# Editing a minibinder against a Deinococcus monooxygenase

The target is an antibiotic biosynthesis monooxygenase from Deinococcus.

Target sequence: MILSHGTLTFPAAPLDTARSMMRDLAAQTRTEPGCLLYQVSENLETPGGFIISEQWESMDAMQVHLNQPEVGELVEKVKGMGVNDLSITAWSAGEATKIM

Starting binder: NLSKKEKKEKRKIAYKLGKKFVKKKIEEFKKLKEKYGNSKKAIRKFRMRYLVDKLDLDLEVPEKTGMSNKEFNKMIKKLEDKFLKAQ

Predicted complex (target, then binder):
């Protein structure tokens, strides 16, 4: 199982549009093969900051998602508007343990 | 603070940008409906492109006109209502 943590920060002016876009991206991504979780949250300590939590069955499934032309276009668009902090890190995870 | 004349001129600029955007998107949606009907995949793809293009306008309008994102979004909604009724 693959876990990932992503972060990016939008300028204030487009923030309402960015919320709608990220909501739609999350809804679409949850329908993709091998997607177990895709959640987008706003960072309480960073205005305009978003946190993306993902779970994938495999790195191959996540890679198929990332290789979609539409995803690549979206990433380029976001960078072109001055979002310079897009960062996504993934880990291979062992068995899950429920703590609470 | 801007004078009354300057505020009126900047609002005209925002309106012109909003009108151009709305007319383009209504025409694109009309063509999509003609080709794909009510396909959920096609509508989702259109909505994503709409939002991506709107991000540019959300940056441009406050920079050029000082109009807030909230006020501009109200203007866009009114323009959409106006031009959809004219269809």
């Amino acid at each position: 199982m693959i876990l990932s943590h992503g972060t990016l920060t939008f300028p204030a002016a487009p923030l309402d549009t960015a919320r709608s876009m990220m909501r739609d991206l999350a809804a679409q991504t949850r329908t993709e093969p091998g997607c177990l979780l895709y959640q987008v949250s706003e960072n309480l300590e960073t205005p305009g900051g978003f946190i993306i939590s993902e779970q994938w069955e495999s790195m191959d499934a996540m890679q198929v998602h990332l290789n979609q032309p539409e995803v690549g276009e979206l990433v380029e668009k976001v960078k072109g508007m001055g979002v310079n902090d897009l960062s996504i890190t993934a880990w291979s995870a062992g068995e899950a343990t429920k703590i609470m | 603070n801007l004078s009354k004349k300057e505020k009126k001129e900047k609002r005209k600029i925002a309106y012109k940008l909003g009108k151009k955007f709305v007319k383009k998107k209504i025409e694109e949606f009309k063509k999509l409906k003609e080709k794909y009907g009510n396909s959920k995949k096609a509508i989702r793809k259109f909505r994503m492109r709409y939002l991506v293009d709107k991000l540019d306008l959300d940056l441009e309008v406050p920079e050029k006109t000082g109009m807030s994102n909230k006020e501009f979004n109200k203007m866009i909604k009114k323009l959409e209502d106006k031009f959809l009724k004219a269809q």

All structures and outcomes described here are computed predictions rather than measurements.

## Candidate 1: K45->Y/D58->H

The K45->Y/D58->H variant is predicted to be a worse binder than the starting design, which remains the current lead. On binder helix 2, K45 forms a salt bridge with target E70, whereas the uncharged tyrosine only rests against it. H58 keeps a hydrogen bond to target T17 but leaves P14. The binder also shifts, breaking the bridge from its R47 to target D24, so lost charge pairing may contribute.

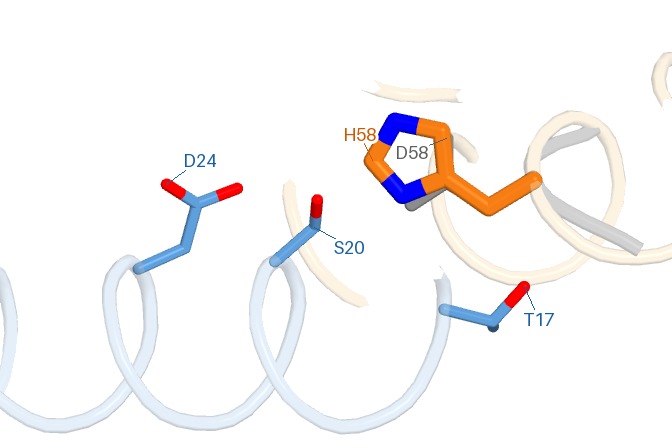
D58->H near target T17, S20 and D24, with the old binder laid onto the new pose, the old side chain gray, the new one orange and target residues blue. Throughout, dashed lines are the polar contacts of just the one model drawn; the description keeps to bonds found in a majority of the models.

## Candidate 2: V52->A/L59->R

Applied to the current lead, V52->A/L59->R is expected to disfavor binding strongly. In the lead, V52 lies against target K77, and L59 against target P11, P14 and M81. The variant cannot be placed reliably on the target. Shrinking one nonpolar side chain and charging another plausibly removes hydrophobic support.

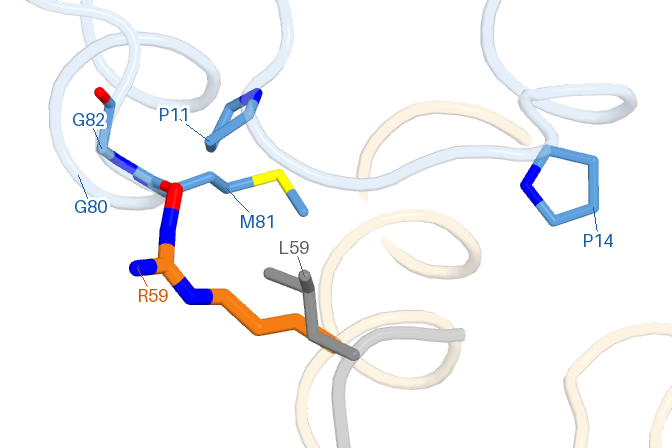
L59->R with target P11, P14 and M81.

## Candidate 3: V52->I/K54->A

The V52->I/K54->A variant is modelled as binding far less tightly than the current lead. Isoleucine retains the contact with target K77 and adds L74, while alanine gives up most of K54's contact with target T17. These modest changes do not explain so large a loss.

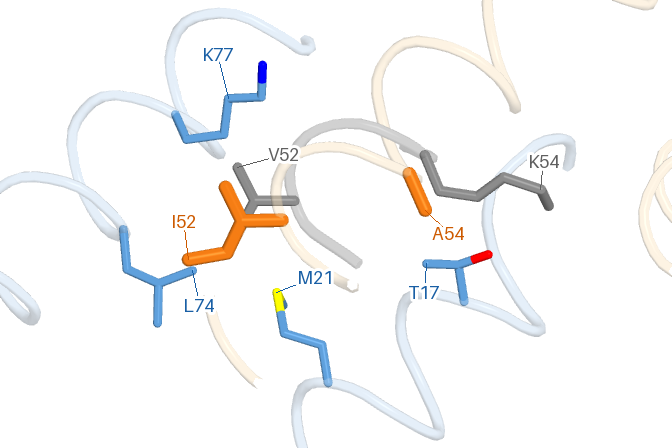
V52->I/K54->A with target T17, M21, L74 and K77.

## Candidate 4: V52->A/D56->Y

With V52->A/D56->Y, predicted binding goes down sharply. Both original residues engage target K77, V52 through packing and D56 through a salt bridge. No dependable complex emerges, perhaps because the lysine loses a nonpolar neighbor and a countercharge together.

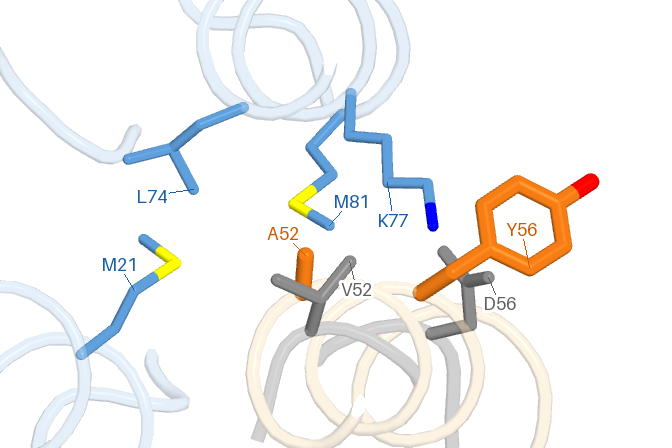
V52->A/D56->Y with target M21, L74, K77 and M81.

## Candidate 5: R47->N/L59->D

If the binder acquires R47->N/L59->D, the complex is expected to be less stable. Position 47 trades its salt bridge with target D24 for a hydrogen bond to Q28 as the binder moves. D59 holds none of leucine's contacts with target P11, P14 and M81, a nonpolar patch that probably suits a carboxylate poorly.

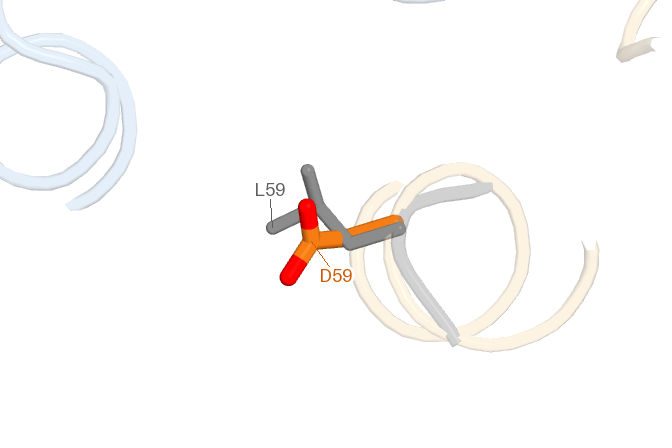
L59->D, with the old binder laid onto the new pose and no target residue near enough to draw.

## Candidate 6: M48->K/L59->D

Once it carries M48->K/L59->D, the binder is predicted to hold the target far more loosely. M48 ordinarily nestles against target M21, D24 and L25, and L59 covers the patch around target M81. The variant has no trustworthy bound structure, consistent with the cost of burying charges at two largely hydrophobic sites.

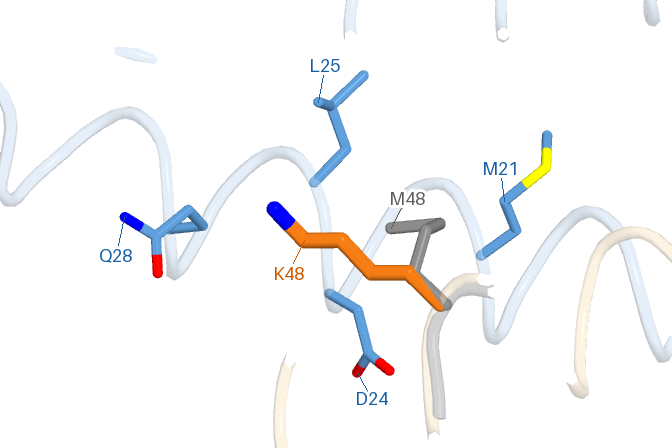
M48->K, superimposed on the earlier pose, with target M21, D24, L25 and Q28.

## Candidate 7: R44->E/L59->A

In the prediction, R44->E/L59->A looks like a much worse binder than the current lead. R44, on helix 2, only grazes target Q28 beforehand, and the variant's placement is uncertain. Alanine may be too short to replace leucine against the target's prolines and M81, though the charge reversal at 44 could also matter.

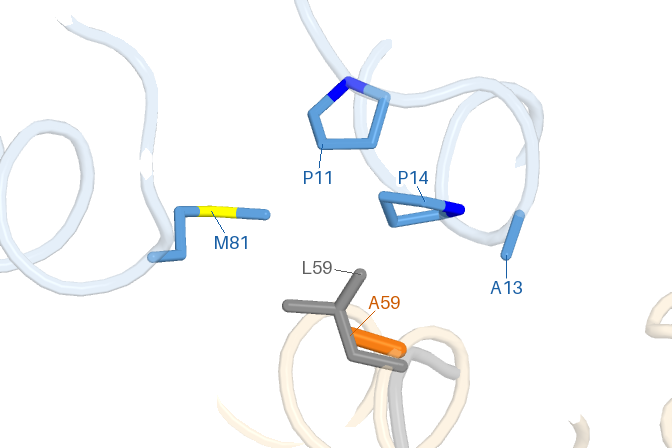
L59->A, superimposed on the earlier pose, with target P11, A13, P14 and M81.

## Candidate 8: K19->E/R47->A

Applied to the current lead, K19->E/R47->A is predicted to favor binding, and both edits are carried forward. Position 19, on binder helix 1, has no lasting target contact before or after. A47 gives up arginine's bridge to target D24 and sits against Q28. The binder repositions: its R44 gains target T31, E32 and P33, while its M48 leaves target D24 and its L51 leaves target T17 and S20.

A small side chain at 47 may let the helix settle more comfortably. Candidates 1 and 5 also bring R44 to target P33 yet fare worse, so that movement alone is insufficient, and a contribution from E19 cannot be excluded.

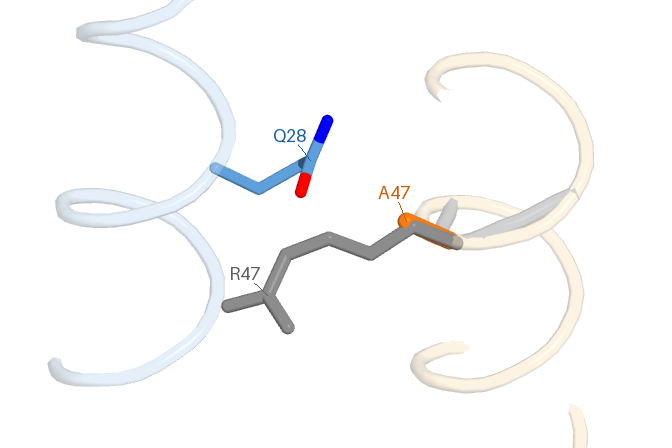
R47->A beside target Q28, with the old binder laid onto the new pose.

## Candidate 9: R44->I/L59->M

The R44->I/L59->M variant is computed to bind about as tightly as the current lead, and is not retained. Isoleucine keeps target E32 and P33 but loses T31, while methionine keeps target M81 but loses T17. Binder N73 also gains a hydrogen bond to target S20. Packing, more than a particular residue, seems to be what both edited sites need.

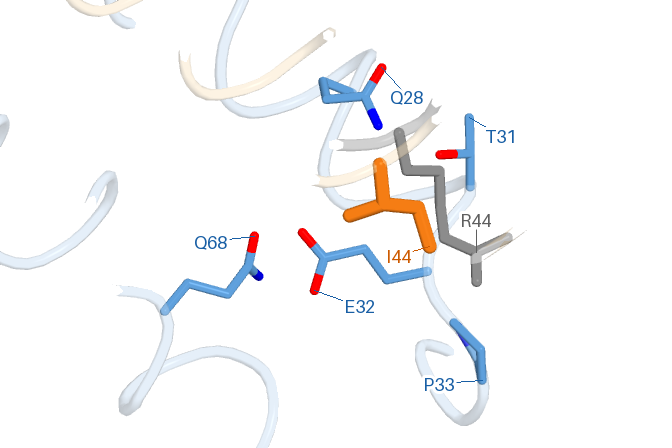
R44->I with target Q28, T31, E32, P33 and Q68.

## Candidate 10: L51->D/N73->M

With L51->D/N73->M, computed binding falls steeply. In the lead, L51 on helix 2 contacts target D24, L25 and L74, while N73 on helix 3 just brushes target S20. The variant yields no reliable arrangement. An aspartate facing two leucines and another acid is the likelier cause, although the edits are not separated.

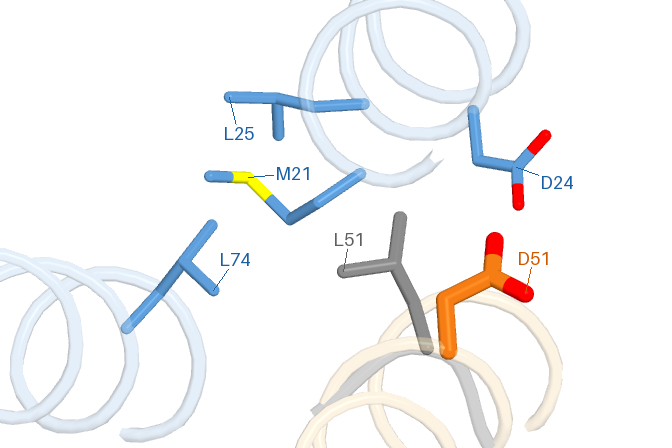
L51->D, superimposed on the earlier pose, with target M21, D24, L25 and L74.

## Candidate 11: K45->E/L55->F

Assuming the binder acquires K45->E/L55->F, the modelled complex is far less stable. Its geometry is unresolved, so any explanation rests on the lead's contacts. Glutamate would turn K45's attraction to target E70 into repulsion, and a rigid ring may crowd the space L55 fills among target M21, K77 and M81.

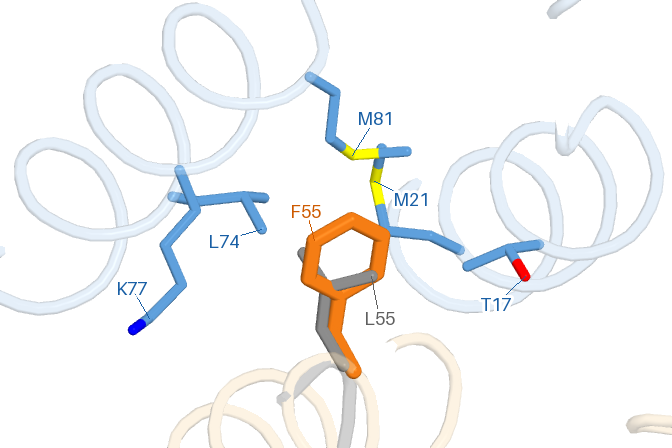
L55->F, superimposed on the earlier pose, with target M21, L74, K77 and M81.

## Candidate 12: P62->I/F83->L

Once it carries P62->I/F83->L, the binder is predicted to bind more tightly, and this variant becomes the current lead. Neither original residue steadily touches the target. Afterward, I62 on helix 2 skims target T17, and L83 on helix 3 still makes no lasting contact. Elsewhere, binder N69 gains packing against target D16 and binder N73 hydrogen-bonds to target S20, while target T17 loses its contact with L59 and its hydrogen bond with N69.

The benefit may be indirect. Replacing proline restores a backbone hydrogen-bond donor and could regularize helix 2, while leucine could alter how helix 3 packs.

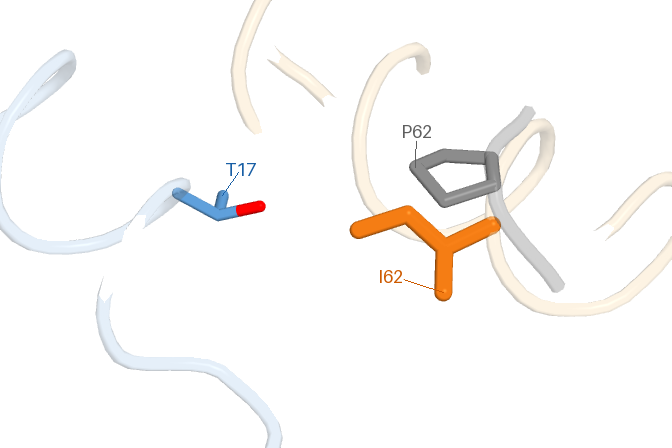
P62->I beside target T17.

## Candidate 13: L55->M/D58->E

The L55->M/D58->E variant looks, as modelled, like a far worse binder than the current lead. Methionine keeps target M21 and reaches L74, but abandons leucine's contacts with K77 and M81. E58 turns a marginal contact with target T17 into a hydrogen bond. That gain apparently cannot offset the altered packing at 55.

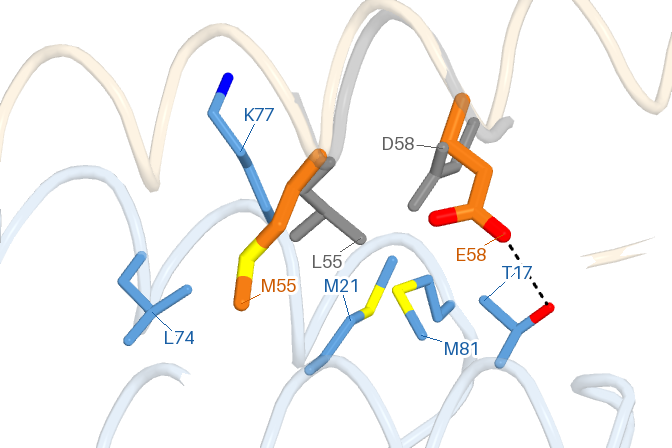
L55->M/D58->E with target T17, M21, L74, K77 and M81.

## Candidate 14: D58->A/K78->E

Applied to the current lead, D58->A/K78->E is predicted to be neutral for binding, so the lead is unchanged. Position 58 scarcely reaches target T17 with either side chain, and position 78 on helix 3 has no persistent target partner. Their peripheral locations probably explain the tolerance.

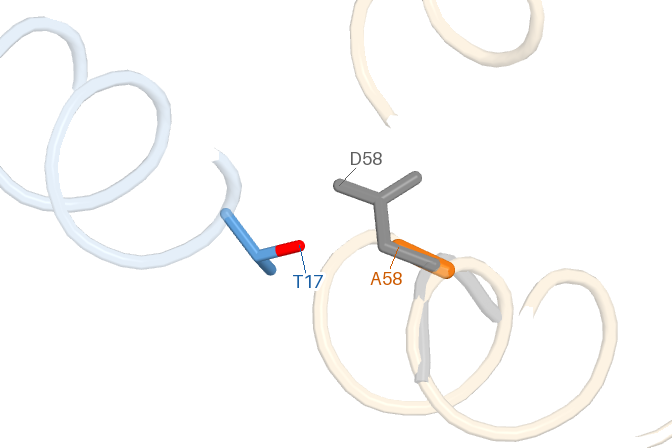
D58->A beside target T17.

## Candidate 15: N38->D/D56->S

The N38->D/D56->S variant is expected to bind about as tightly as the current lead, which stays in place. Binder loop position 38 makes no steady contact in either form. Serine replaces D56's salt bridge to target K77 with a hydrogen bond, suggesting that a small polar partner can suffice.

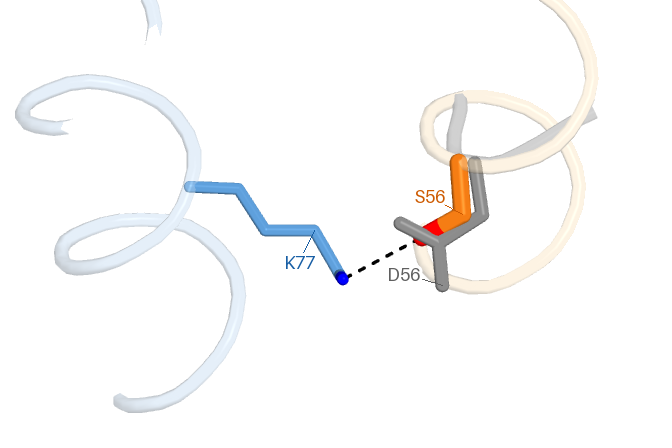
D56->S beside target K77.

## Candidate 16: K45->M/M48->F

With K45->M/M48->F, predicted binding drops greatly. M45 touches target P69 and E70 but cannot preserve lysine's salt bridge. F48 keeps target E70 and exchanges L25 and Q28 for L74. The binder shifts, pulling its R44 off target E32 and P33 and its A47 off target Q28. The lost charge, the bulkier ring or both may disrupt the seating established in candidate 8.

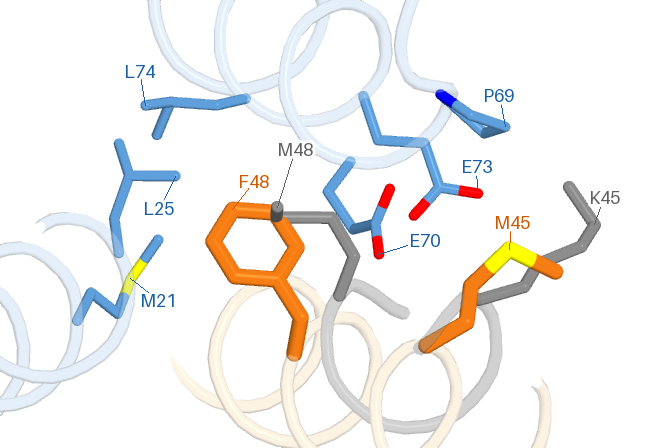
K45->M/M48->F near target L25, P69, E70 and L74, with the old binder laid onto the new pose.

## Candidate 17: V52->H/N69->R

If the binder acquires V52->H/N69->R, the complex is computed to be much less stable. In the lead, V52 fits among target E70, E73, L74 and K77, and N69 lies against target D16 and T17. No convincing bound structure results. Histidine may be too large and polar for valine's site, and arginine may fit poorly where asparagine sits.

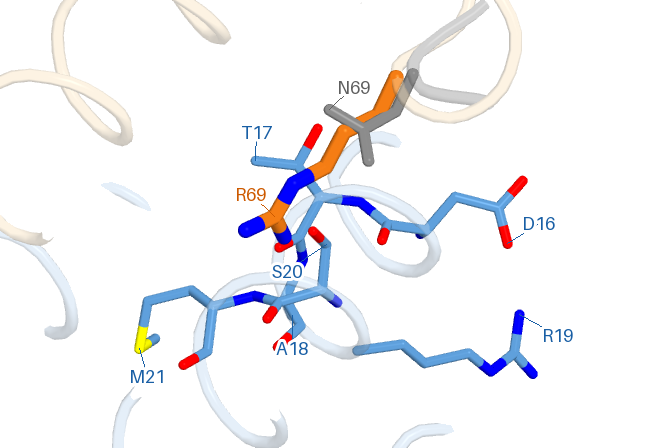
N69->R, superimposed on the earlier pose, with target D16, T17, R19 and S20.

## The resulting design: K19->E/R47->A/P62->I/F83->L

The best design combines candidates 8 and 12. It has a confidently modelled interface and is predicted to bind far better than the start.

Final binder: NLSKKEKKEKRKIAYKLGEKFVKKKIEEFKKLKEKYGNSKKAIRKFAMRYLVDKLDLDLEVIEKTGMSNKEFNKMIKKLEDKLLKAQ

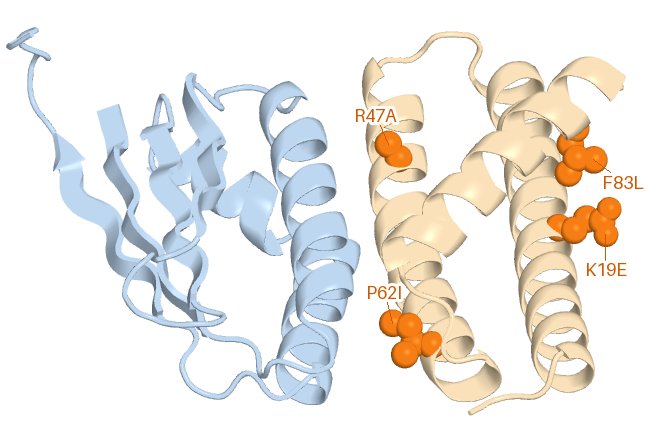
The whole final complex, with the target pale blue, the binder pale orange and side chains that differ from the start shown as orange spheres.

## What this target wants from a binder

The predictions favor a nonpolar stripe along binder helix 2, where M48, L51, V52, L55 and L59 cover target M21, L25, L74, K77 and M81. Shape appears important, since even the conservative V52->I and L55->M occur in much poorer variants. Position 59 accepts methionine as well as leucine.

Polar partners border this stripe. Binder K45 pairs with target E70, binder R49 with target E70 and E73, and aspartate or serine at 56 with target K77. The favored arrangement places a small alanine at 47 against target Q28, and arginine or isoleucine at 44 against target E32 and P33. From helix 3, N69 meets target D16 and T17, and N73 meets target S20. Removing the helical proline at 62 may also help.

Because every edit is tested in a pair, these preferences remain inferences. The predictions argue against putting charges or aromatic rings in the stripe, trimming it to alanine, or removing the positive charge at 45.